Mutating a minibinder against O-acetyl-ADP-ribose deacetylase

The starting design is a 65-residue minibinder that rests two helices against O-acetyl-ADP-ribose deacetylase from a Chloroflexota bacterium.

Target sequence: MKAKINRVTIELVQGNLLKQPVVAIVHATDPGLSVPQWLETAAGPDVREACREIGFCEVGSAVITGAGKLGQSHIIHAVGPRWGEGSERGKLANVTWSLLKLAEDNGLRSIAMPAISVGAMGYPVENAAKTILGEIIDFTFEKLRHLRHIIICLDTEPVFEAFTYEFRQQIQALKDAGEGKVRV

Starting binder sequence: MSAFSKFLARLARIYREYFNDVRSHRRENGGSSSSSSSDDDRDFYRWLGRRLLTRVNAAIRDYLQ

The two are predicted to dock like this:
């Protein structure tokens, strides 16, 4: 599913995050900035070394590194909340805004991101979709110089369907209110 | 509907959603408590404040163009 809201194209796909045609990927990680084996295998050791130099990133925030051997130029490492830890709605909203702000501030025209905190972190998919998509849509109302394309990579059909449903609802709400420039 | 009326309706919707989120947050947290609760409130109200400001500024920009 794809829509343009203001100057930003938002696209929901089922697919491999690492193969998306974007300038940067978003990697969901923990405050220690852990780099899993699948990412190190794909990107090489420079990403982990850059994460070690940064050292720490609090829940609700994000950091940016180079992408090593990946085809993309950057990785944004985003630290989403675990469901049940407290303030997880605000933390999920904050990390979503932070990764978008990092992309814009670093001159990135396109990013691909996962459903942050969904899955192992236990965030209910419908609640996560509402918060993540809400922040993305709000961000399209900022004065953007660079960011034009956001891909949300959703790894299972139930998660994809939940995000697609919520995206349709928020698009319809914009249309009903006459807010923004919306093209589906 | 006039441009001014659409602007006022948009502001009313923005503020209604803000207060609904405050009310839902208070209901989920059961009221005031210890220092750990105040840290959680800080992140929540910082987020709501940024969102309110972003949405109000966007409404103002759209009305004035």
């Amino acid at each position: 599913m794809k829509a343009k809201i203001n100057r930003v194209t938002i696209e929901l796909v089922q697919g491999n995050l690492l193969k998306q045609p974007v300038v940067a990927i978003v990697h969901a990680t923990d405050p220690g900035l852990s780099v899993p084996q699948w990412l190190e295998t794909a990107a090489g050791p420079d990403v982990r070394e850059a994460c070690r130099e940064i050292g720490f990133c609090e829940v609700g925030s994000a950091v940016i590194t180079g992408a090593g051997k990946l085809g993309q130029s950057h990785i944004i490492h985003a630290v989403g909340p675990r469901w049940g830890e407290g303030s997880e709605r605000g933390k999920l909203a904050n990390v979503t805004w932070s990764l978008l702000k990092l992309a814009e501030d670093n001159g990135l025209r396109s990013i691909a991101m996962p459903a942050i905190s969904v899955g192992a972190m236990g965030y209910p998919v419908e609640n996560a979709a509402k918060t993540i998509l809400g922040e993305i849509i709000d961000f399209t109302f900022e004065k953007l110089r660079h960011l034009r394309h956001i891909i949300i990579c959703l790894d299972t059909e139930p998660v994809f369907e939940a995000f697609t449903y919520e995206f349709r609802q928020q698009i319809q709400a914009l249309k009903d209110a006459g807010e923004g420039k919306v093209r589906v | 509907m006039s441009a001014f009326s659409k602007f006022l309706a948009r502001l009313a919707r923005i503020y209604r959603e803000y207060f609904n989120d405050v009310r839902s947050h208070r209901r989920e947290n059961g009221g005031s408590s210890s220092s750990s609760s105040s840290d959680d409130d800080r992140d929540f109200y910082r987020w709501l404040g940024r969102r309110l400001l972003t949405r109000v500024n966007a409404a103002i920009r759209d009305y004035l163009q």

All structures and binding effects here come from computation, not measurement.

The binder's second helix supplies most of the interface. Asp40 meets the target loop at Gly86 and Ser87, while Trp47 lies across target Arg89, Gly90 and Ala93. Arg50 and Thr54 lean on target Trp97, and Ala58 and Arg61 reach target Phe141. The first helix adds salt bridges, from Arg10 and Arg13 to target Glu179 and from Asp21 to target Arg89. Each candidate carries mutations in the best binder so far, called the parent.

1. Does p.Asp40Glu do anything to binding at all? Yes, it greatly strengthens predicted binding. Binder Asp40 sits against target Gly86 and Ser87, with a backbone hydrogen bond to the latter. Glutamate keeps both interactions with target Ser87 and gives up the glycine contact. Its extra methylene may place the same negative charge more comfortably beside the loop, though the contacts do not explain so large a gain. This candidate becomes the parent.

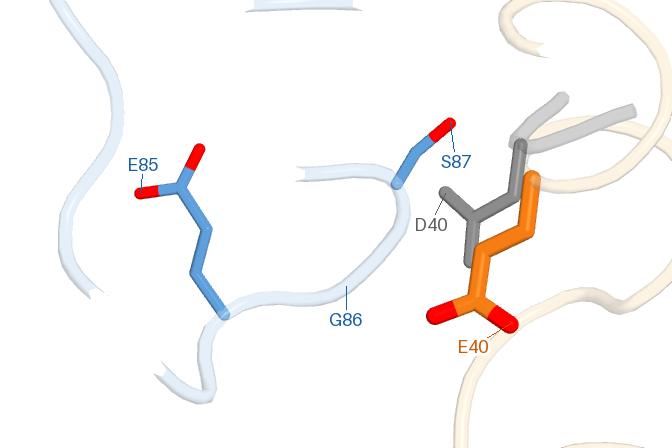
The p.Asp40Glu site, with the old side chain in gray, the new one in orange, and target Glu85, Gly86 and Ser87 in blue. Dashes in these pictures mark polar contacts in a single prediction; the text counts only contacts that most of the models share.

2. Do p.Asp39Glu and p.Arg46Lys strengthen binding to the target? Yes, modelled binding is stronger. Both mutations preserve charge on the second helix, and neither position holds a steady target contact before or after. The cause of the gain is unclear, and neither can be credited alone. Both are carried forward.

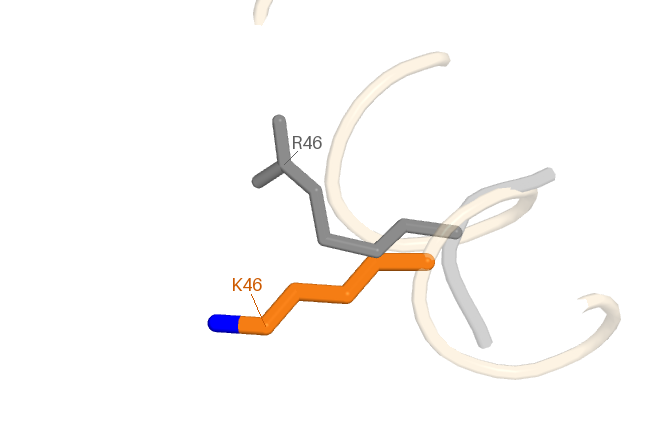
The p.Arg46Lys site, with no target residue near enough to draw.

3. Would ordering p.Glu17Ser with p.Arg51Lys give me a better binder than I have now? No, the prediction is a far worse one. Binder Glu17, on the first helix, has no lasting target contact, while Arg51, on the second, sits near the like charge of target Arg89. Lysine retains that positive charge. The candidate cannot be placed reliably on the target, so its new contacts are unknown.

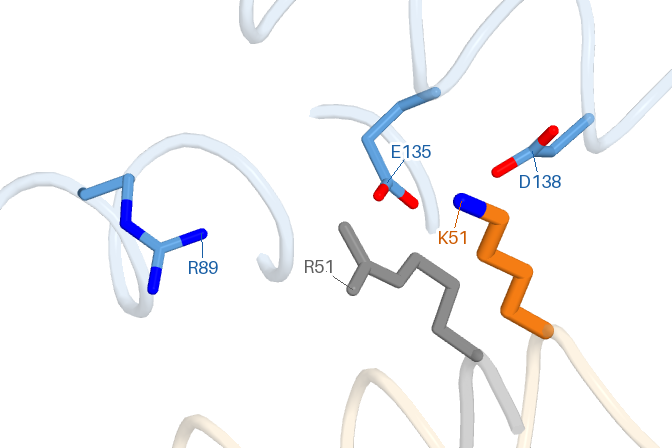
The p.Arg51Lys mutation beside target Arg89, Glu135 and Asp138.

4. Does the p.Ser35Arg candidate bind more tightly than the parent? No, computed binding is much weaker. Binder Ser35 lies in a serine-rich stretch at the beginning of the second helix, without a steady target partner, yet arginine here leaves the binding position uncertain. The contacts offer no explanation, although a long, charged side chain might disturb the local fold.

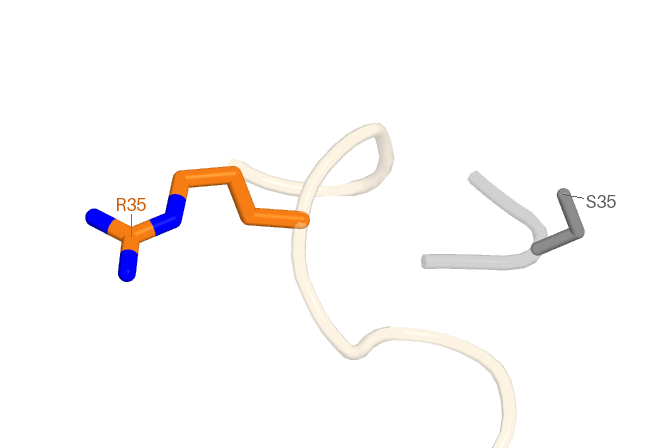
The p.Ser35Arg candidate laid onto the parent's pose, with no target residue close enough to show.

5. Do p.Arg51Lys and p.Arg55Tyr together affect binding at all? Yes, they are predicted to weaken it severely. In the parent, Arg51 is near target Arg89, and Arg55, a helical turn along, rests against target Asp138 and forms a salt bridge with it. Tyrosine cannot supply that charge pairing, which may matter in this setting, but no dependable complex emerges to show what either new side chain does.

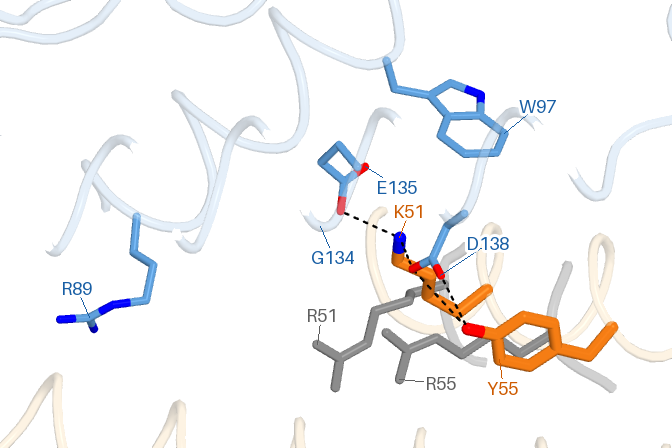
The p.Arg51Lys and p.Arg55Tyr mutations with target Arg89, Trp97, Gly134, Glu135 and Asp138.

6. Does combining p.Trp47Ala with p.Arg51Lys strengthen binding? No, predicted binding gets much weaker. Binder Trp47 covers target Arg89, Gly90 and Ala93 and donates a hydrogen bond to target Glu135. Alanine has neither the broad ring nor the donor, and lysine leaves position 51 positive. Lost packing with nothing to compensate is a plausible cause, but the candidate's placement is too uncertain to confirm it.

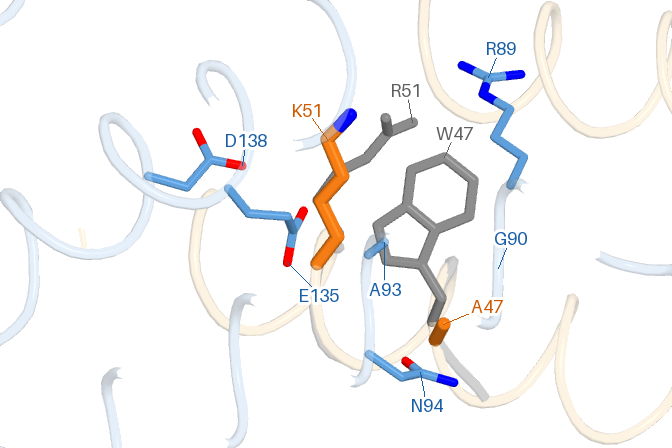
The p.Trp47Ala and p.Arg51Lys mutations laid onto the parent's pose, near target Arg89, Gly90, Ala93, Glu135 and Asp138.

7. Would I get a better binder by ordering p.Arg13Trp, p.Asp21Ser, p.Arg50Glu and p.Arg55Ile together? No, it is expected to be far worse. The original residues form salt bridges with target Glu179, Arg89, Glu135 and Asp138, respectively. Every replacement removes the matching charge, and binder Glu50 would face another acid. No convincing bound arrangement results, and the blame cannot be divided among the mutations.

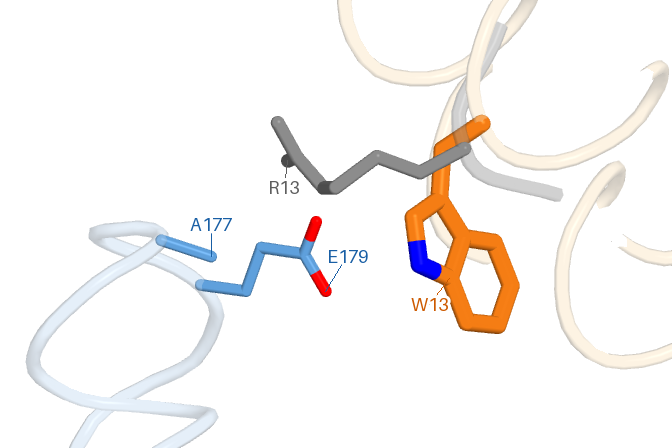
The p.Arg13Trp mutation laid onto the parent's pose, beside target Ala177 and Glu179.

8. Does the candidate with p.Tyr15Phe and p.Leu48Ile hold the target more tightly than the parent? No, modelled binding is weaker. The first helix loses a hydroxyl, and the second gains a side chain branched near the backbone, which helices generally favor less. Neither position steadily touches the target in either design, so the effect may arise within the binder.

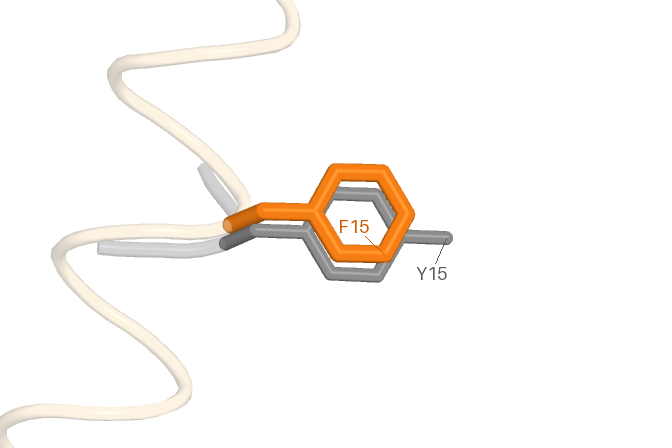
The p.Tyr15Phe site, with no target residue within drawing distance.

9. Does p.Phe44Ala make any difference to binding? Yes, it sharply weakens computed binding. Phe44, on the binder's second helix, only grazes target Ser87 and Gly90, and alanine makes no lasting contact. So light a touch hardly explains the loss. The ring may also support the binder's fold or position neighboring interface residues.

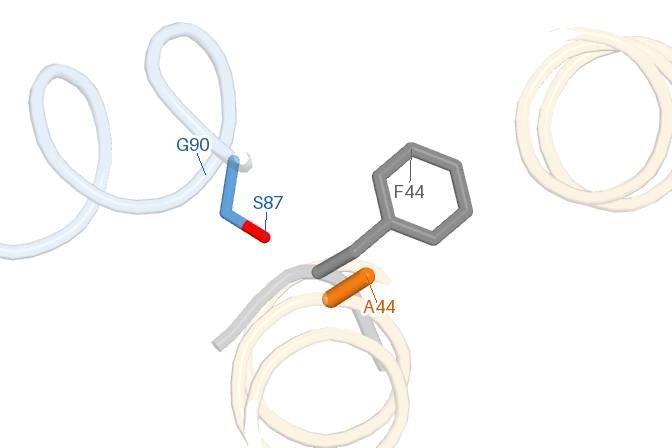
The p.Phe44Ala mutation next to target Ser87 and Gly90.

10. Do p.Arg10Tyr and p.Arg13Leu strengthen the binder's hold? No, the predicted hold is far weaker. Both arginines reach from the first helix to form salt bridges with target Glu179, and Arg10 also lies against it. With neutral replacements, the candidate finds no trustworthy position on the target, suggesting that this acidic loop favors a positive partner.

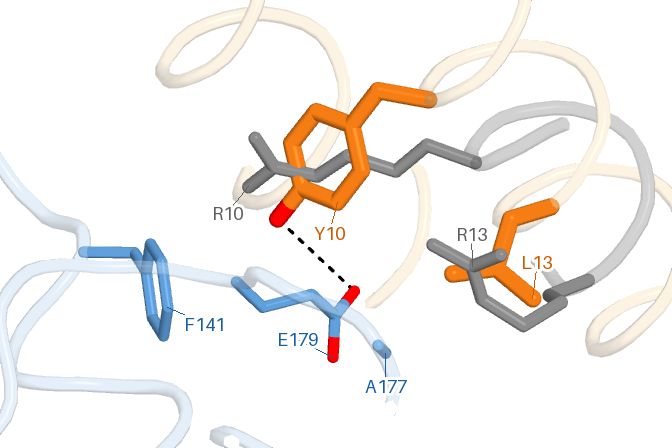
The p.Arg10Tyr and p.Arg13Leu mutations with target Phe141, Ala177 and Glu179.

11. Would ordering p.Arg10Met with p.Arg13His improve on the binder I have? No, it is predicted to be much worse. Binder Met10 still touches target Glu179, while His13 hydrogen-bonds to it and rests on target Ala177, but both salt bridges disappear. Elsewhere, binder Asp21 loses target Arg89, and binder Trp47 loses its packing against target Arg89 and Gly90. New contacts from binder Asp43, Arg50 and Arg51 to target Ser87, Asn94 and Asp138, respectively, apparently fail to compensate.

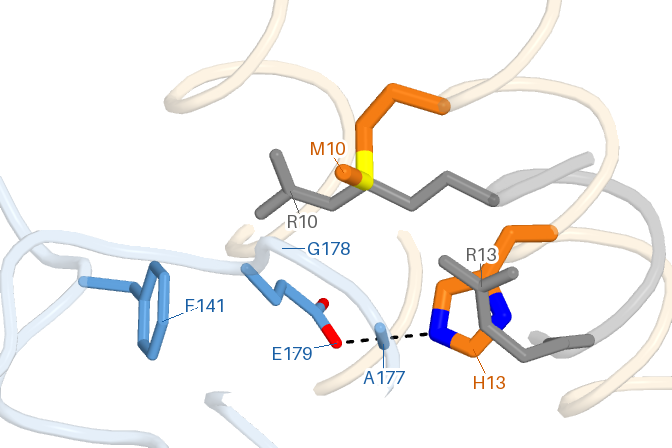
The p.Arg10Met and p.Arg13His mutations near target Phe141, Ala177, Gly178 and Glu179.

12. Does the candidate carrying p.Asp43Glu and p.Arg55Ala bind more tightly than the parent? No, expected binding is far weaker. The parent's Asp43 lies against target Lys91 and shares a backbone hydrogen bond with target Asn94. Glutamate lengthens that side chain, while alanine at binder position 55 cannot keep the salt bridge to target Asp138. Either could matter, and the resulting complex is too uncertain to interpret.

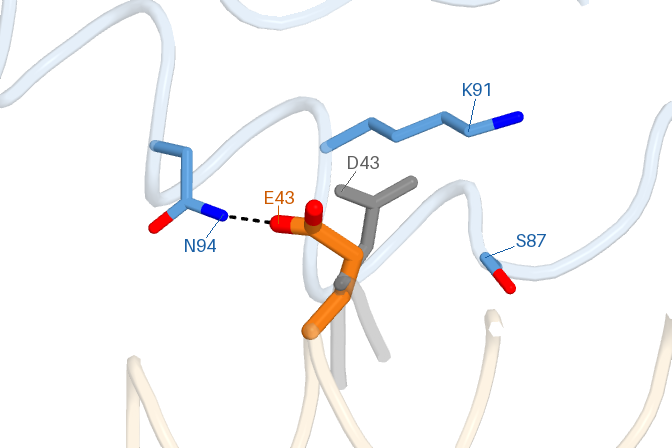
The p.Asp43Glu mutation among target Ser87, Lys91 and Asn94.

13. Do p.Asp21Ser and p.Trp47Tyr do anything to binding? Yes, they greatly weaken it in the prediction. Both original residues engage target Arg89, the aspartate through a salt bridge and the tryptophan through packing. Serine drops the charge, and tyrosine offers a smaller ring with its donor in a different place. Together they may loosen this patch, though no reliable placement is available to check.

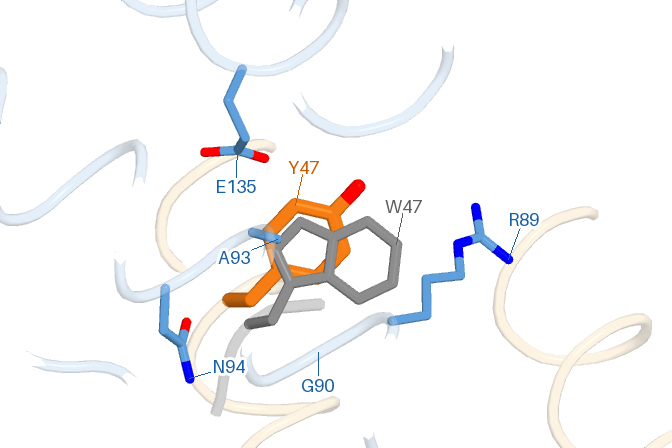
The p.Trp47Tyr mutation with target Arg89, Gly90, Ala93, Asn94 and Glu135.

14. Does p.Arg51His strengthen binding to the target? No, modelled binding falls steeply. A mostly neutral histidine should ease repulsion between binder position 51 and target Arg89, yet the candidate has no well-defined bound position. Perhaps a long, positive side chain is useful here, since the acidic target residues Glu135 and Asp138 are also nearby.

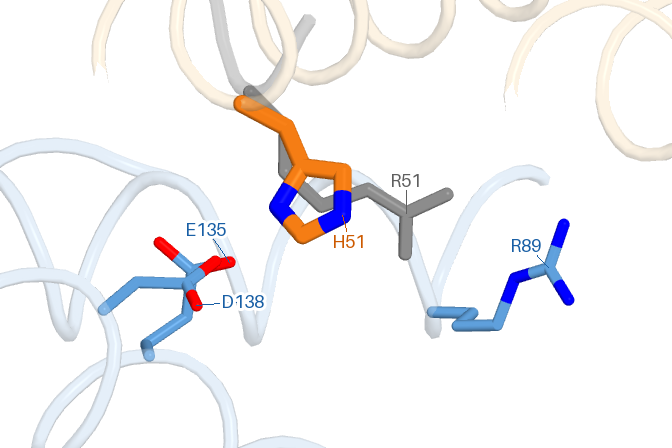
The p.Arg51His mutation beside target Arg89, Glu135 and Asp138.

15. Would ordering p.Ser5Glu, p.Trp47Ala, p.Arg51Lys and p.Arg55Tyr give me a better binder? Yes, it is predicted to be better. Binder Ala47 only brushes target Ala93 and Asn94, giving up tryptophan's broad contact. Lys51 trades arginine's closeness to target Arg89 for packing against target Asp138. Tyr55 replaces the salt bridge to that aspartate with a hydrogen bond and lies against both it and target Phe141. Position 5 has no steady target contact either way. Elsewhere, binder Glu28 and Glu39 gain salt bridges to target Arg89 and Lys91, and binder Asp43 hydrogen-bonds to target Ser87. The binder loses Asp21's salt bridge, Glu40's backbone hydrogen bond and Arg10's packing. Since subsets of these mutations fare badly in candidates 5 and 6, the gain seems to depend on the combination, perhaps through a shifted fit. All four pass into the new parent.

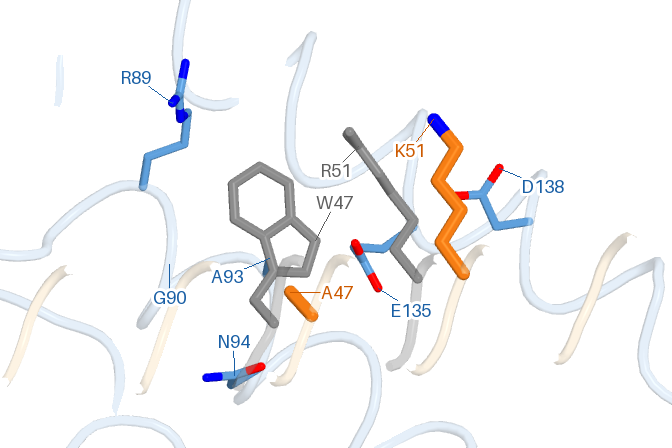
The p.Trp47Ala and p.Arg51Lys mutations with target Arg89, Gly90, Ala93, Asn94, Glu135 and Asp138.

16. Does the candidate with p.Lys51Arg and p.Tyr55Arg bind more tightly than this parent? No, computed binding is much weaker. Binder Lys51 and Tyr55 both rest on target Asp138, with the tyrosine also reaching target Phe141. Restoring the arginines while keeping binder Glu5 and Ala47 leaves no credible bound arrangement. The arginines appear to suit the earlier design with Trp47, another hint that these positions depend on each other.

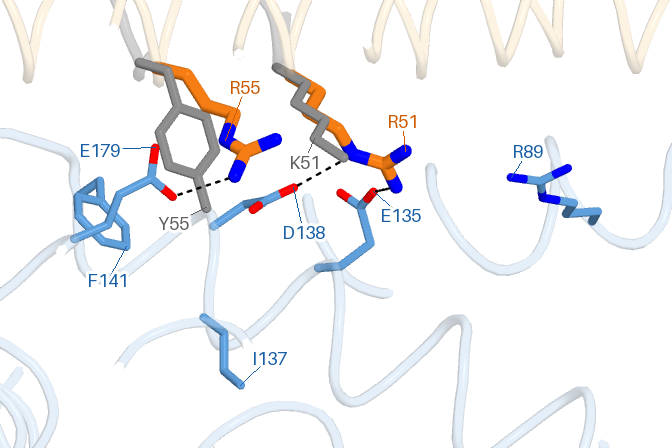
The p.Lys51Arg and p.Tyr55Arg mutations near target Arg89, Glu135, Asp138 and Phe141.

17. Do p.Phe7Leu and p.Glu17Ser change binding at all? Yes, they weaken predicted binding. Neither of these first-helix positions has a persistent target partner before or after, so the contacts leave the loss unexplained. A smaller hydrophobic side chain, or serine's lower preference for helices, might make the binder less stable.

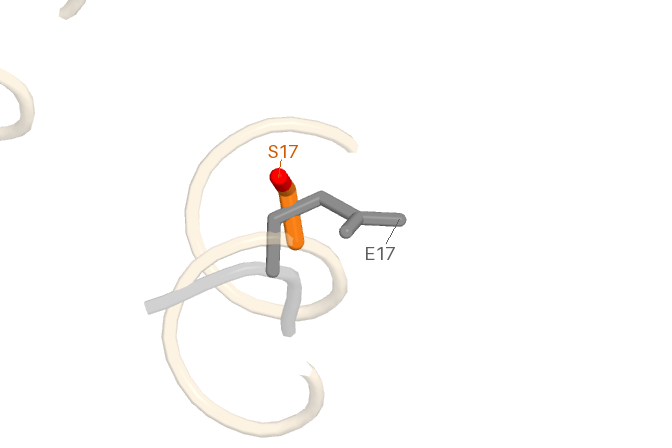
The p.Glu17Ser site, with no target residue close enough to appear.

18. Does p.Arg27Glu strengthen binding? No, modelled binding stays about the same. Neither arginine nor glutamate at this first-helix position steadily contacts the target, which may be why reversing the charge is tolerated. The parent is kept.

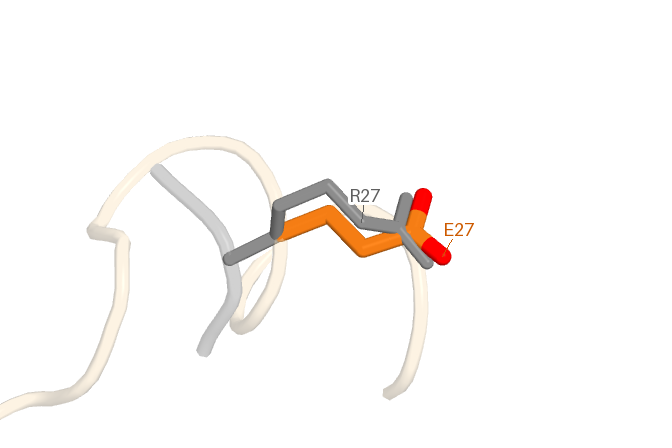
The p.Arg27Glu site, with no target residue near enough to include.

The best design overall is candidate 15, with a confidently modelled interface and far better predicted binding than the start. It carries p.Ser5Glu, p.Asp39Glu, p.Asp40Glu, p.Arg46Lys, p.Trp47Ala, p.Arg51Lys and p.Arg55Tyr.

Final binder sequence: MSAFEKFLARLARIYREYFNDVRSHRRENGGSSSSSSSEEDRDFYKALGRKLLTYVNAAIRDYLQ

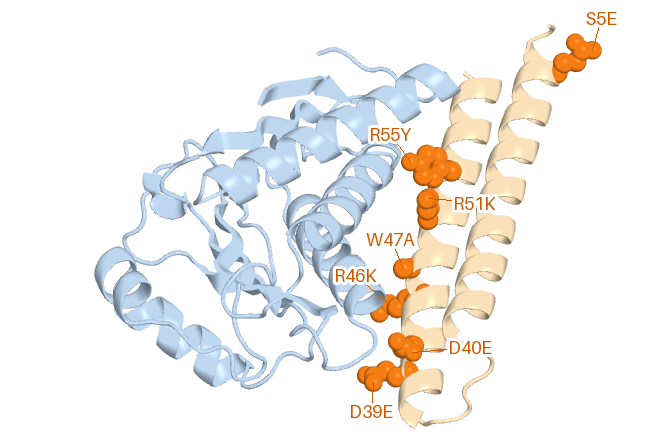
The whole final complex, with the target in pale blue, the binder in pale orange and side chains that differ from the start as orange spheres.

What does this target want from a binder? The predictions favor matched charges on either side of a packed center. Acidic binder residues suit the region around target Ser87, Arg89 and Lys91: Glu28 and Glu39 form salt bridges, Asp43 makes a hydrogen bond, and Glu40, the only mutation to help on its own, rests against the loop. Positive binder residues suit the target's acids, with Arg13 at target Glu179, Arg50 at target Glu135 and Lys51 at target Asp138. The target's aromatic Trp97 and Phe141 are covered by the binder's long Arg50, small Thr54 and Ala58, and aromatic Tyr55, while binder Arg61 hydrogen-bonds to the backbone of target Phe141.

The predictions also favor keeping binder Ala47, Lys51 and Tyr55 as a set, with the contribution of the accompanying Glu5 unresolved. They argue against adopting only part of that set, stripping the charge from binder positions 10 and 13 together, shrinking Phe44 to alanine, or putting arginine at position 35 or histidine at 51. Even binder positions with little or no target contact can matter to predicted binding.